Biochemist: The target is PTS sugar transporter subunit IIA from Selenomonadaceae: MKMIFVANEHLATALQESLAGYFDRPDTAAVDFCYPDHEAGTRRLAKILSEALDRNPAENFLILADTFGSTAYNETSLLLSRTGLSGRAVVVTGMNLPMAIKYYGLKDAVSLGYLHELQEDAAKESYAG

The starting nanobody, numbered sequentially along its chain, is: QVQLVESGGGLVQAGGSLKVSCAASGRDAIFLAMAWFRQAPGKEREFVSGIYISGRTEYADSVKGRFTISRDNTKNTVSLQMDSLKPEDTAVYYCAAGHKHPALLTRRKDYPYWGQGTQVTVSS

The two are predicted to dock like this:
């Protein structure tokens, strides 16, 4: 499946670059949603999704997002809904480098349904309050 | 609401060139697929050319090498440059668009949005 980082400003690119220290030429994409033109980010994400589907019409997507409710998260969620890809994507919020390393190592060995289960378990375990 | 508006049709002599353009407007104007279809009098609407937002294109065999499709994703505009025009290219040319990424660009059913068409007439 295709792994994509999305975040406000430059965090997505920074995390993508950091991952390259742990894997040789990791196959990922990054989309920075920069103020004031967030539509440019949405168009870049749409192009990335289309390019992935050109290579593999049955492609699934693992999307790591900065924060629940961020512009990047909201624009990504809306685009997935509009393009009919919501059932073929997992969006994981609160992204960090350990998470990126773990998911990049797993993404081609597991199903989309398994990633949904991991996402739910991680969210329960990250709750501190 | 999405609206597609074609422009650039007209009368041209055989062997000539013409460019038709289509502009998409509306809040939901990010389309993963856009295409041109045409309909000559007494014939069914047929695929001419299509393009994904990725830039990958398809052409009907009858127009390969003569027509070039392009798109401007920032303006949601698709254009068809038609060179070496023949009388059999005479038709109403329709712009079509869809939000989804279809497996084939050639199928009418994969495009929920259509323009009103622009007439292209190629004289002998």
């Amino acid at each position: 499946m295709k792994m994509i980082f999305v975040a406000n400003e430059h965090l997505a690119t920074a995390l993508q670059e950091s991952l390259a220290g742990y894997f040789d030429r990791p196959d990922t994409a990054a989309v920075d949603f920069c103020y004031p033109d967030h539509e440019a980010g949405t168009r870049r994400l749409a192009k990335i999704l289309s390019e992935a589907l050109d290579r593999n019409p049955a492609e699934n997507f693992l999307i790591l997002a900065d924060t629940f409710g961020s512009t990047a998260y909201n624009e990504t969620s809306l685009l997935l809904s509009r393009t009919g890809l919501s059932g073929r994507a997992v969006v994981v919020t609160g992204m960090n480098l350990p998470m990126a390393i773990k998911y990049y190592g797993l993404k081609d060995a597991v199903s989309l349904g398994y990633l949904h289960e991991l996402q739910e378990d991680a969210a329960k375990e990250s709750y501190a309050g | 609401q999405v609206q597609l508006v074609e422009s650039g049709g007209g009368l041209v002599q055989a062997g000539g060139s013409l460019k038709v353009s289509c502009a998409a407007s509306g809040r939901d104007a990010i389309f993963l697929a856009m295409a041109w279809f045409r309909q000559a009098p007494g014939k069914e609407r047929e695929f001419v050319s299509g393009i994904y937002i990725s830039g990958r294109t398809e052409y009907a065999d009858s127009v390969k090498g003569r027509f070039t499709i392009s798109r401007d994703n920032t303006k949601n505009t698709v254009s068809l440059q038609m060179d070496s025009l023949k009388p059999e290219d005479t038709a109403v040319y329709y712009c079509a668009a869809g939000h989804k990424h279809p497996a084939l660009l050639t199928r009418r059913k994969d495009y929920p949005y259509w323009g009103q068409g622009t007439q292209v007439t190629v004289s002998s």

Structural biologist: All the structures and outcomes here are computed, and none has been tested at the bench.

Biochemist: Is binding preserved with H99S and H101K, both in CDR3?

Structural biologist: No, it's predicted to be greatly reduced. Originally, binder H99 rests against target R82, while H101 hydrogen-bonds to target S50 and D54 and touches L53. This candidate has no reliable pose, and neither replacement can be blamed alone.

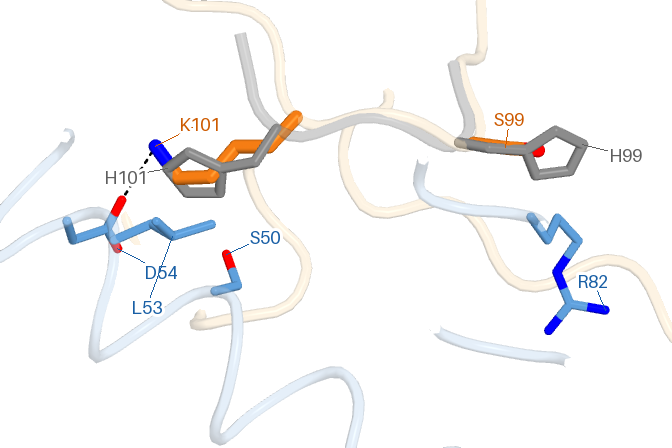
H99S and H101K are shown with old side chains in gray, new ones in orange, and target S50, L53, D54 and R82 in blue. Each close-up shows one of several predicted models, with close polar atoms joined by dashes; some don't hold up in repeat predictions, and the text doesn't count them.

Biochemist: Would H99D alone keep, gain or lose binding?

Structural biologist: It's likely to lose a great deal. Aspartate might seem a natural partner for target R82, which the histidine touches, yet no convincing complex emerges. The contacts don't explain why.

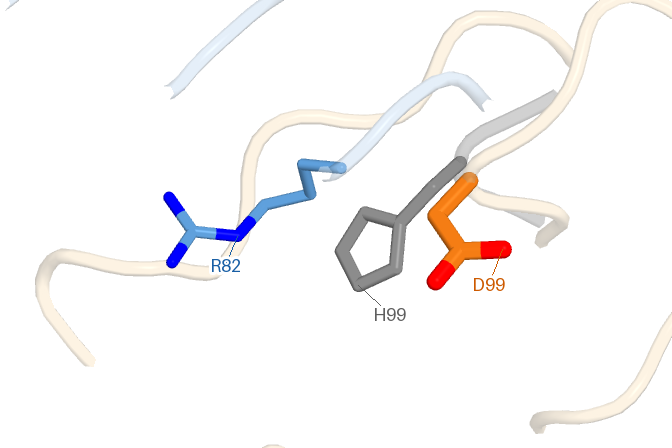
H99D is overlaid on the earlier design's pose beside target R82.

Biochemist: Does binding survive H101G intact?

Structural biologist: No, predicted binding weakens sharply, with no dependable pose. Glycine has no side chain to reach target S50, L53 and D54, so losing the histidine's packing and hydrogen bonds is a plausible cause.

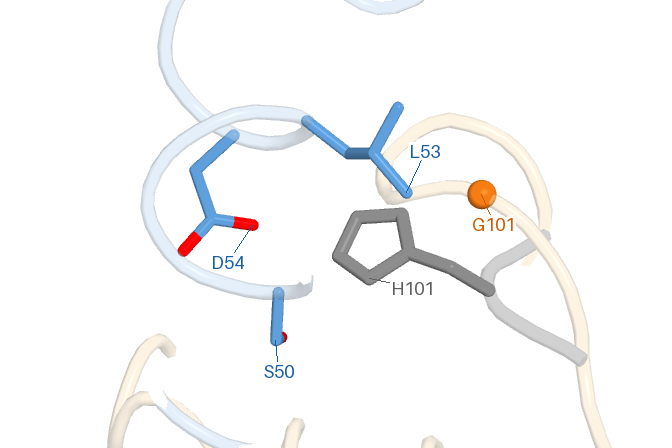
H101G is overlaid on the earlier design's pose near target S50, L53 and D54.

Biochemist: Tell me whether I30F, in CDR1, affects binding.

Structural biologist: It seems to: modelled binding weakens greatly. Isoleucine sits against target T42 and R43, and phenylalanine adds A46 and L79. The rigid ring may fit this spot poorly despite touching more of it.

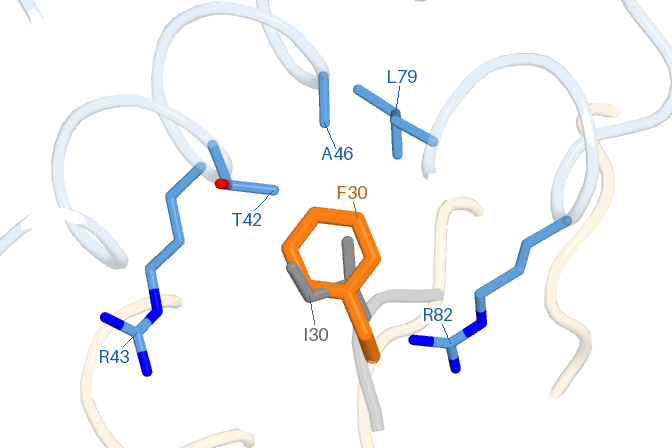
I30F is shown with target T42, R43, A46, L79 and R82.

Biochemist: Suppose I53Q, in CDR2, and H101M were present. Would this be a poorer binder?

Structural biologist: Yes, a far poorer one by prediction. Glutamine extends the isoleucine's contact with target A46 to K47 and S50, and binder S54 gains a backbone hydrogen bond to target S50. Methionine lies against target S50, L53 and D54 but lacks the histidine's hydrogen bonds. That loss may matter, though the two effects aren't separated.

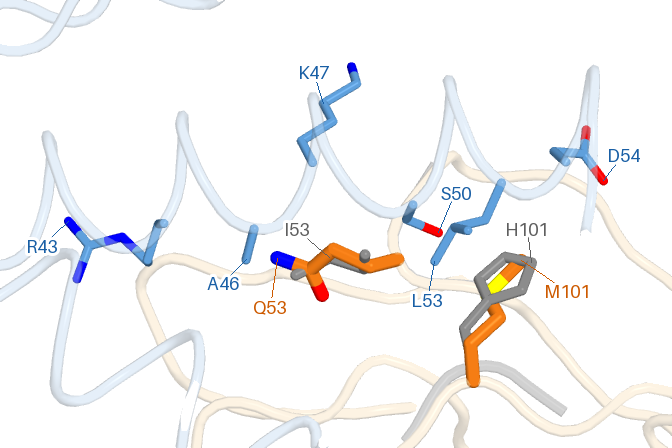
I53Q and H101M are shown with target R43, A46, K47, S50, L53 and D54.

Biochemist: Is binding preserved with I30V and, in CDR2, Y52E?

Structural biologist: No, it's predicted to fall steeply, leaving no trustworthy pose. Valine shortens the side chain that meets target T42 and R43. Binder Y52 only grazes target S50 and D54, but glutamate there could repel that aspartate. Either change might be responsible.

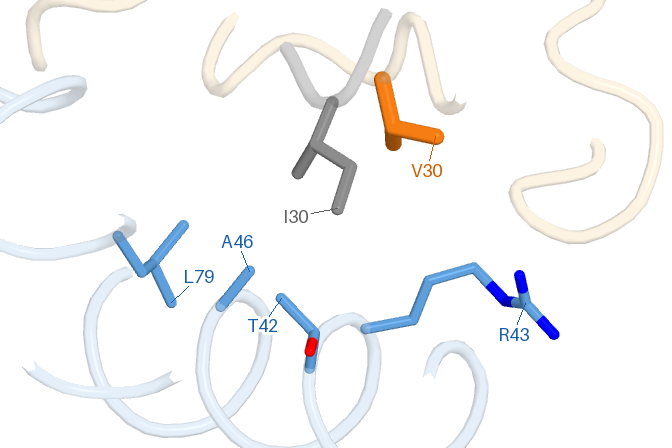
I30V is overlaid on the earlier design's pose near target T42, R43, A46 and L79.

Biochemist: Should I expect S54T, in CDR2, to keep, gain or lose binding?

Structural biologist: Expect a large loss. Binder S54 nestles against target S50 and E51 and hydrogen-bonds to D54. Threonine keeps a hydroxyl, but its extra methyl may crowd the site. With no settled pose, that remains an inference.

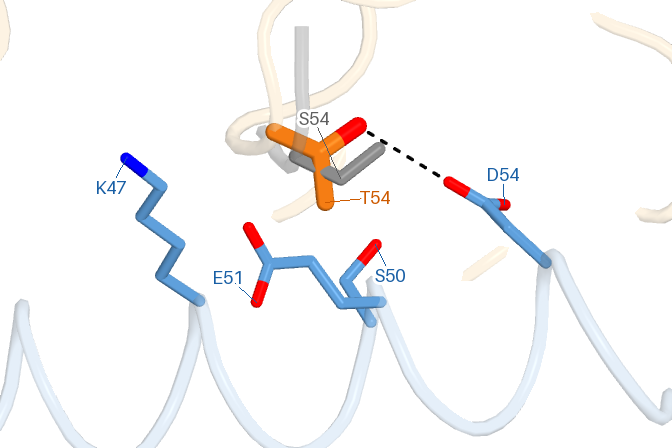
S54T is shown with target K47, S50, E51 and D54.

Biochemist: Does binding survive R56Y, in CDR2, together with H99Q?

Structural biologist: No, computed binding is much weaker, and the nanobody's placement is uncertain. Tyrosine cannot reproduce the salt bridge from binder R56 to target D54. The histidine against target R82 also goes, so the cause is unresolved.

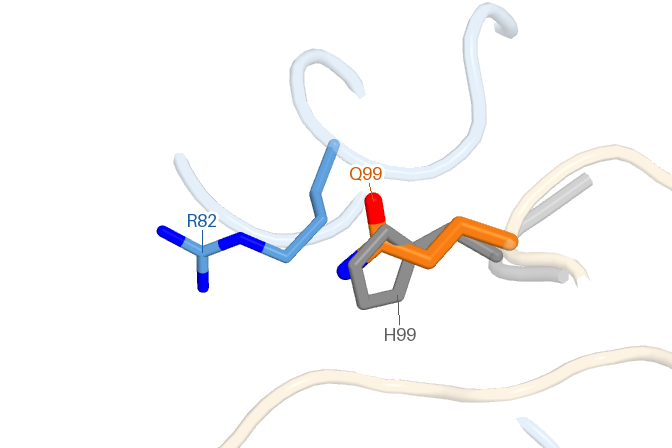
H99Q is overlaid on the earlier design's pose beside target R82.

Biochemist: Tell me whether I53L affects binding.

Structural biologist: It doesn't appear to in the prediction. Leucine, similarly sized and hydrophobic, keeps target A46 and adds K47, while binder S54 gains a backbone hydrogen bond to target S50. The starting sequence remains the best design so far.

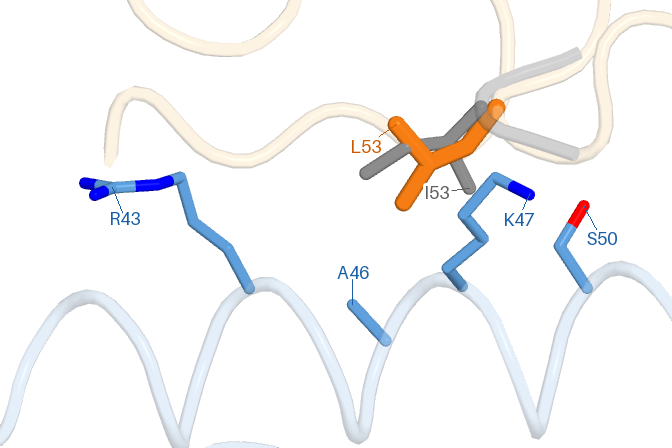
I53L is shown with target R43, A46, K47 and S50.

Biochemist: Suppose I53Q came with H101D. Would the binder be poorer?

Structural biologist: Yes, it's expected to be much poorer, with no credible pose. The old residues touch target A46 and the S50, L53 and D54 patch, respectively. An aspartate facing target D54 could be repelled, but this pair doesn't isolate that effect.

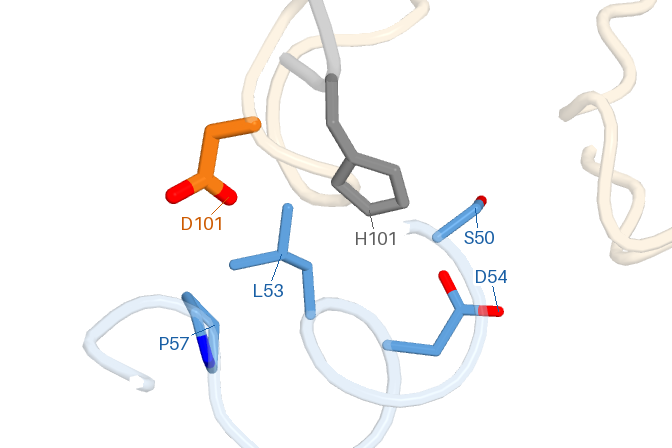
H101D is overlaid on the earlier design's pose near target S50, L53, D54 and P57.

Biochemist: Is binding preserved in the I53N candidate?

Structural biologist: Preserved and improved, the prediction says. Asparagine retains the contact with target A46 and adds a hydrogen bond to the K47 backbone, which may explain the gain. Binder S54 also gains its backbone bond to target S50, though that brings no clear benefit with I53L. This becomes the best design so far.

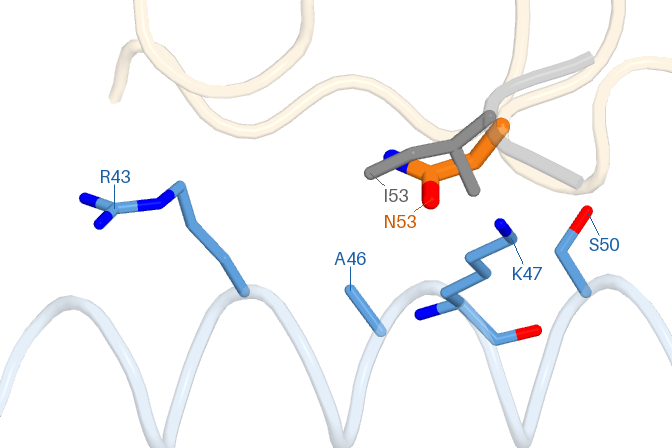
I53N is shown with target R43, A46, K47 and S50.

Biochemist: From there, would N53F with K109E, in CDR3, keep, gain or lose binding?

Structural biologist: It's likely to gain. Phenylalanine gives up the asparagine's hydrogen bond and lies across target R43, A46 and K47, whose aliphatic portions may suit a ring. Binder I30 gains target L79, while binder L32, H99 and K100 lose their contacts with target A46, R82 and T83, respectively. Binder position 109 has no lasting contact before or after, so the ring is the likelier contributor, but it isn't isolated. Both replacements carry forward.

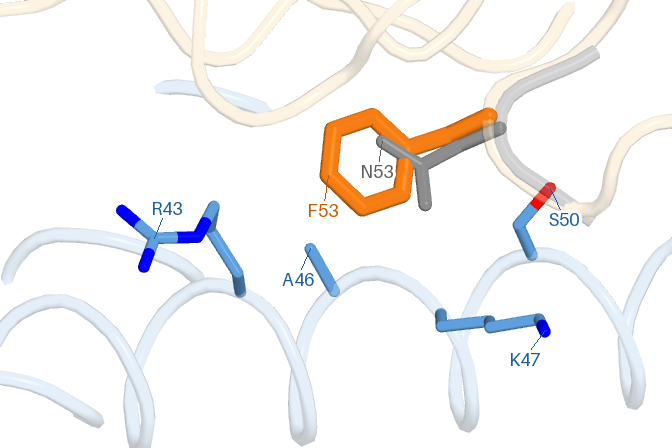
N53F is shown with target R43, A46, K47 and S50.

Biochemist: Does binding survive T106Y, in CDR3, intact?

Structural biologist: Yes, it's modelled as essentially intact. Neither residue makes a persistent contact with the target, which probably explains the indifference. The replacement isn't kept.

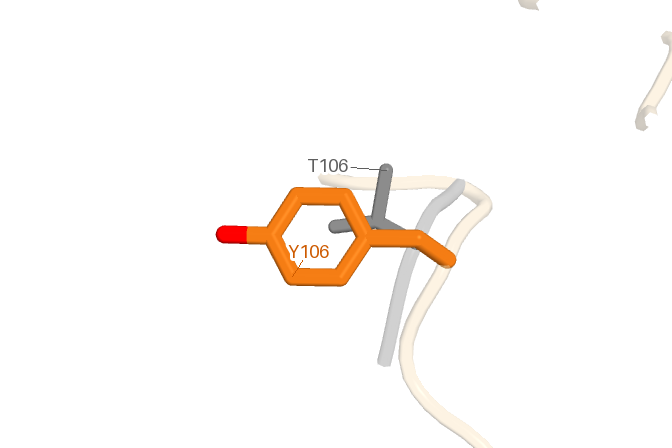
T106Y is shown with no target residue close enough to draw.

Biochemist: Tell me whether I30V with S54G affects binding.

Structural biologist: It seems to: predicted binding weakens. Valine touches target L79 just as isoleucine does. Glycine keeps the backbone hydrogen bond to target S50 and adds one to K47, but loses the serine's packing on S50 and E51 and its bond to D54. That suggests the serine matters, without clearing valine. Neither replacement is kept.

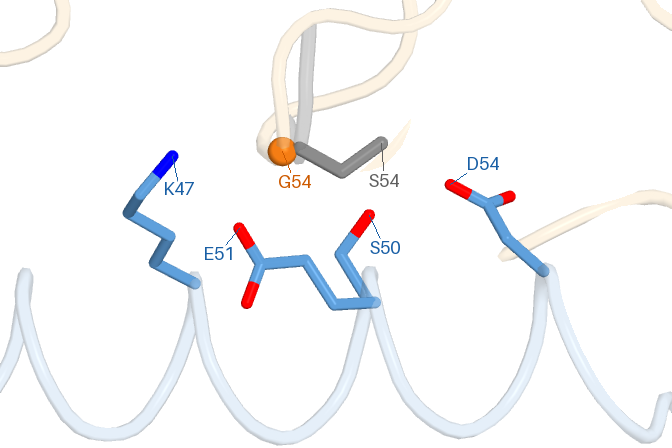
S54G is shown with target K47, S50, E51 and D54.

Biochemist: Suppose D28F, in CDR1, and H101Y were present. Would the binder be poorer?

Structural biologist: No, it's predicted to be better. Phenylalanine sacrifices the salt bridge to target R82 but still touches that residue and reaches the hydrophobic L78 and L79. Tyrosine retains packing on target S50 and L53 and a hydrogen bond to D54, exchanging the bond to S50 for bonds to the L53 and D54 backbone. Binder I30 regains target T42 and R43, and binder K100 regains target T83. Either replacement could drive the gain, and both are kept.

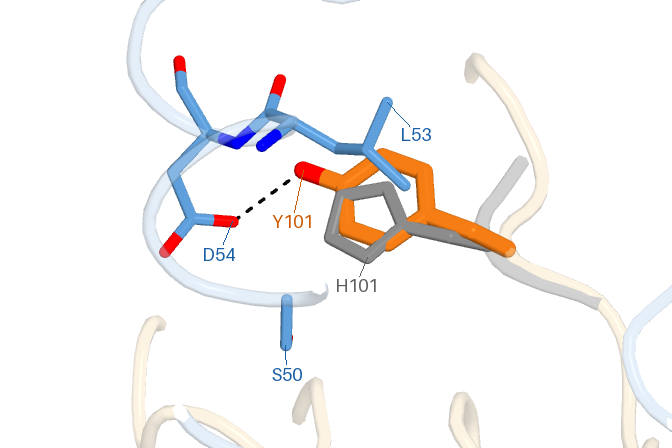
H101Y is shown with target S50, L53 and D54.

Biochemist: Which design is best overall?

Structural biologist: The one carrying D28F, I53F, H101Y and K109E, which has a confidently modelled interface and is predicted to bind far better than the start: QVQLVESGGGLVQAGGSLKVSCAASGRFAIFLAMAWFRQAPGKEREFVSGIYFSGRTEYADSVKGRFTISRDNTKNTVSLQMDSLKPEDTAVYYCAAGHKYPALLTRREDYPYWGQGTQVTVSS

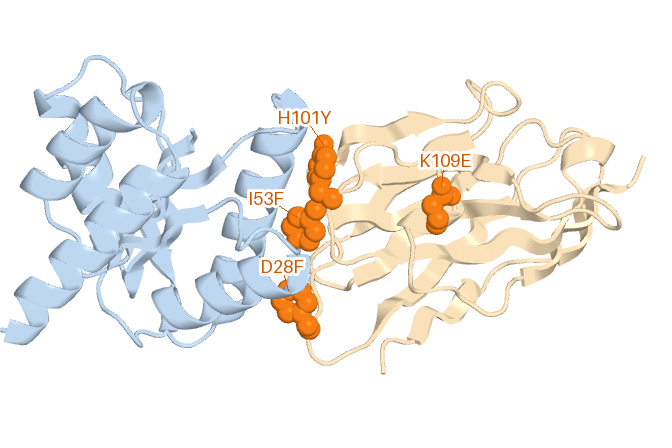
The whole final complex shows the target in pale blue, the binder in pale orange and the side chains that differ from the start as orange spheres.

Biochemist: So what does this target want from a binder?

Structural biologist: The predictions favor nonpolar packing along its helices, combined with polar contacts around target D54. For packing, they favor binder F28 against target L78, L79 and R82, and binder F53 across target R43, A46 and K47, although each ring arrives alongside another replacement. Asparagine also serves at binder position 53, while position 30 prefers isoleucine to phenylalanine.

Around target D54, they favor the binder's small, hydroxyl-bearing S54, its positive R56, and a hydrogen-bonding ring at 101, histidine or tyrosine. They also favor leaving binder H99 alone, though the final contacts don't show why. On the binder, they argue against threonine at 54, aspartate at 99 and glycine at 101. Less certainly, because the evidence comes from paired replacements, they discourage glycine at 54, losing the charge at 56, and placing acidic side chains near target D54.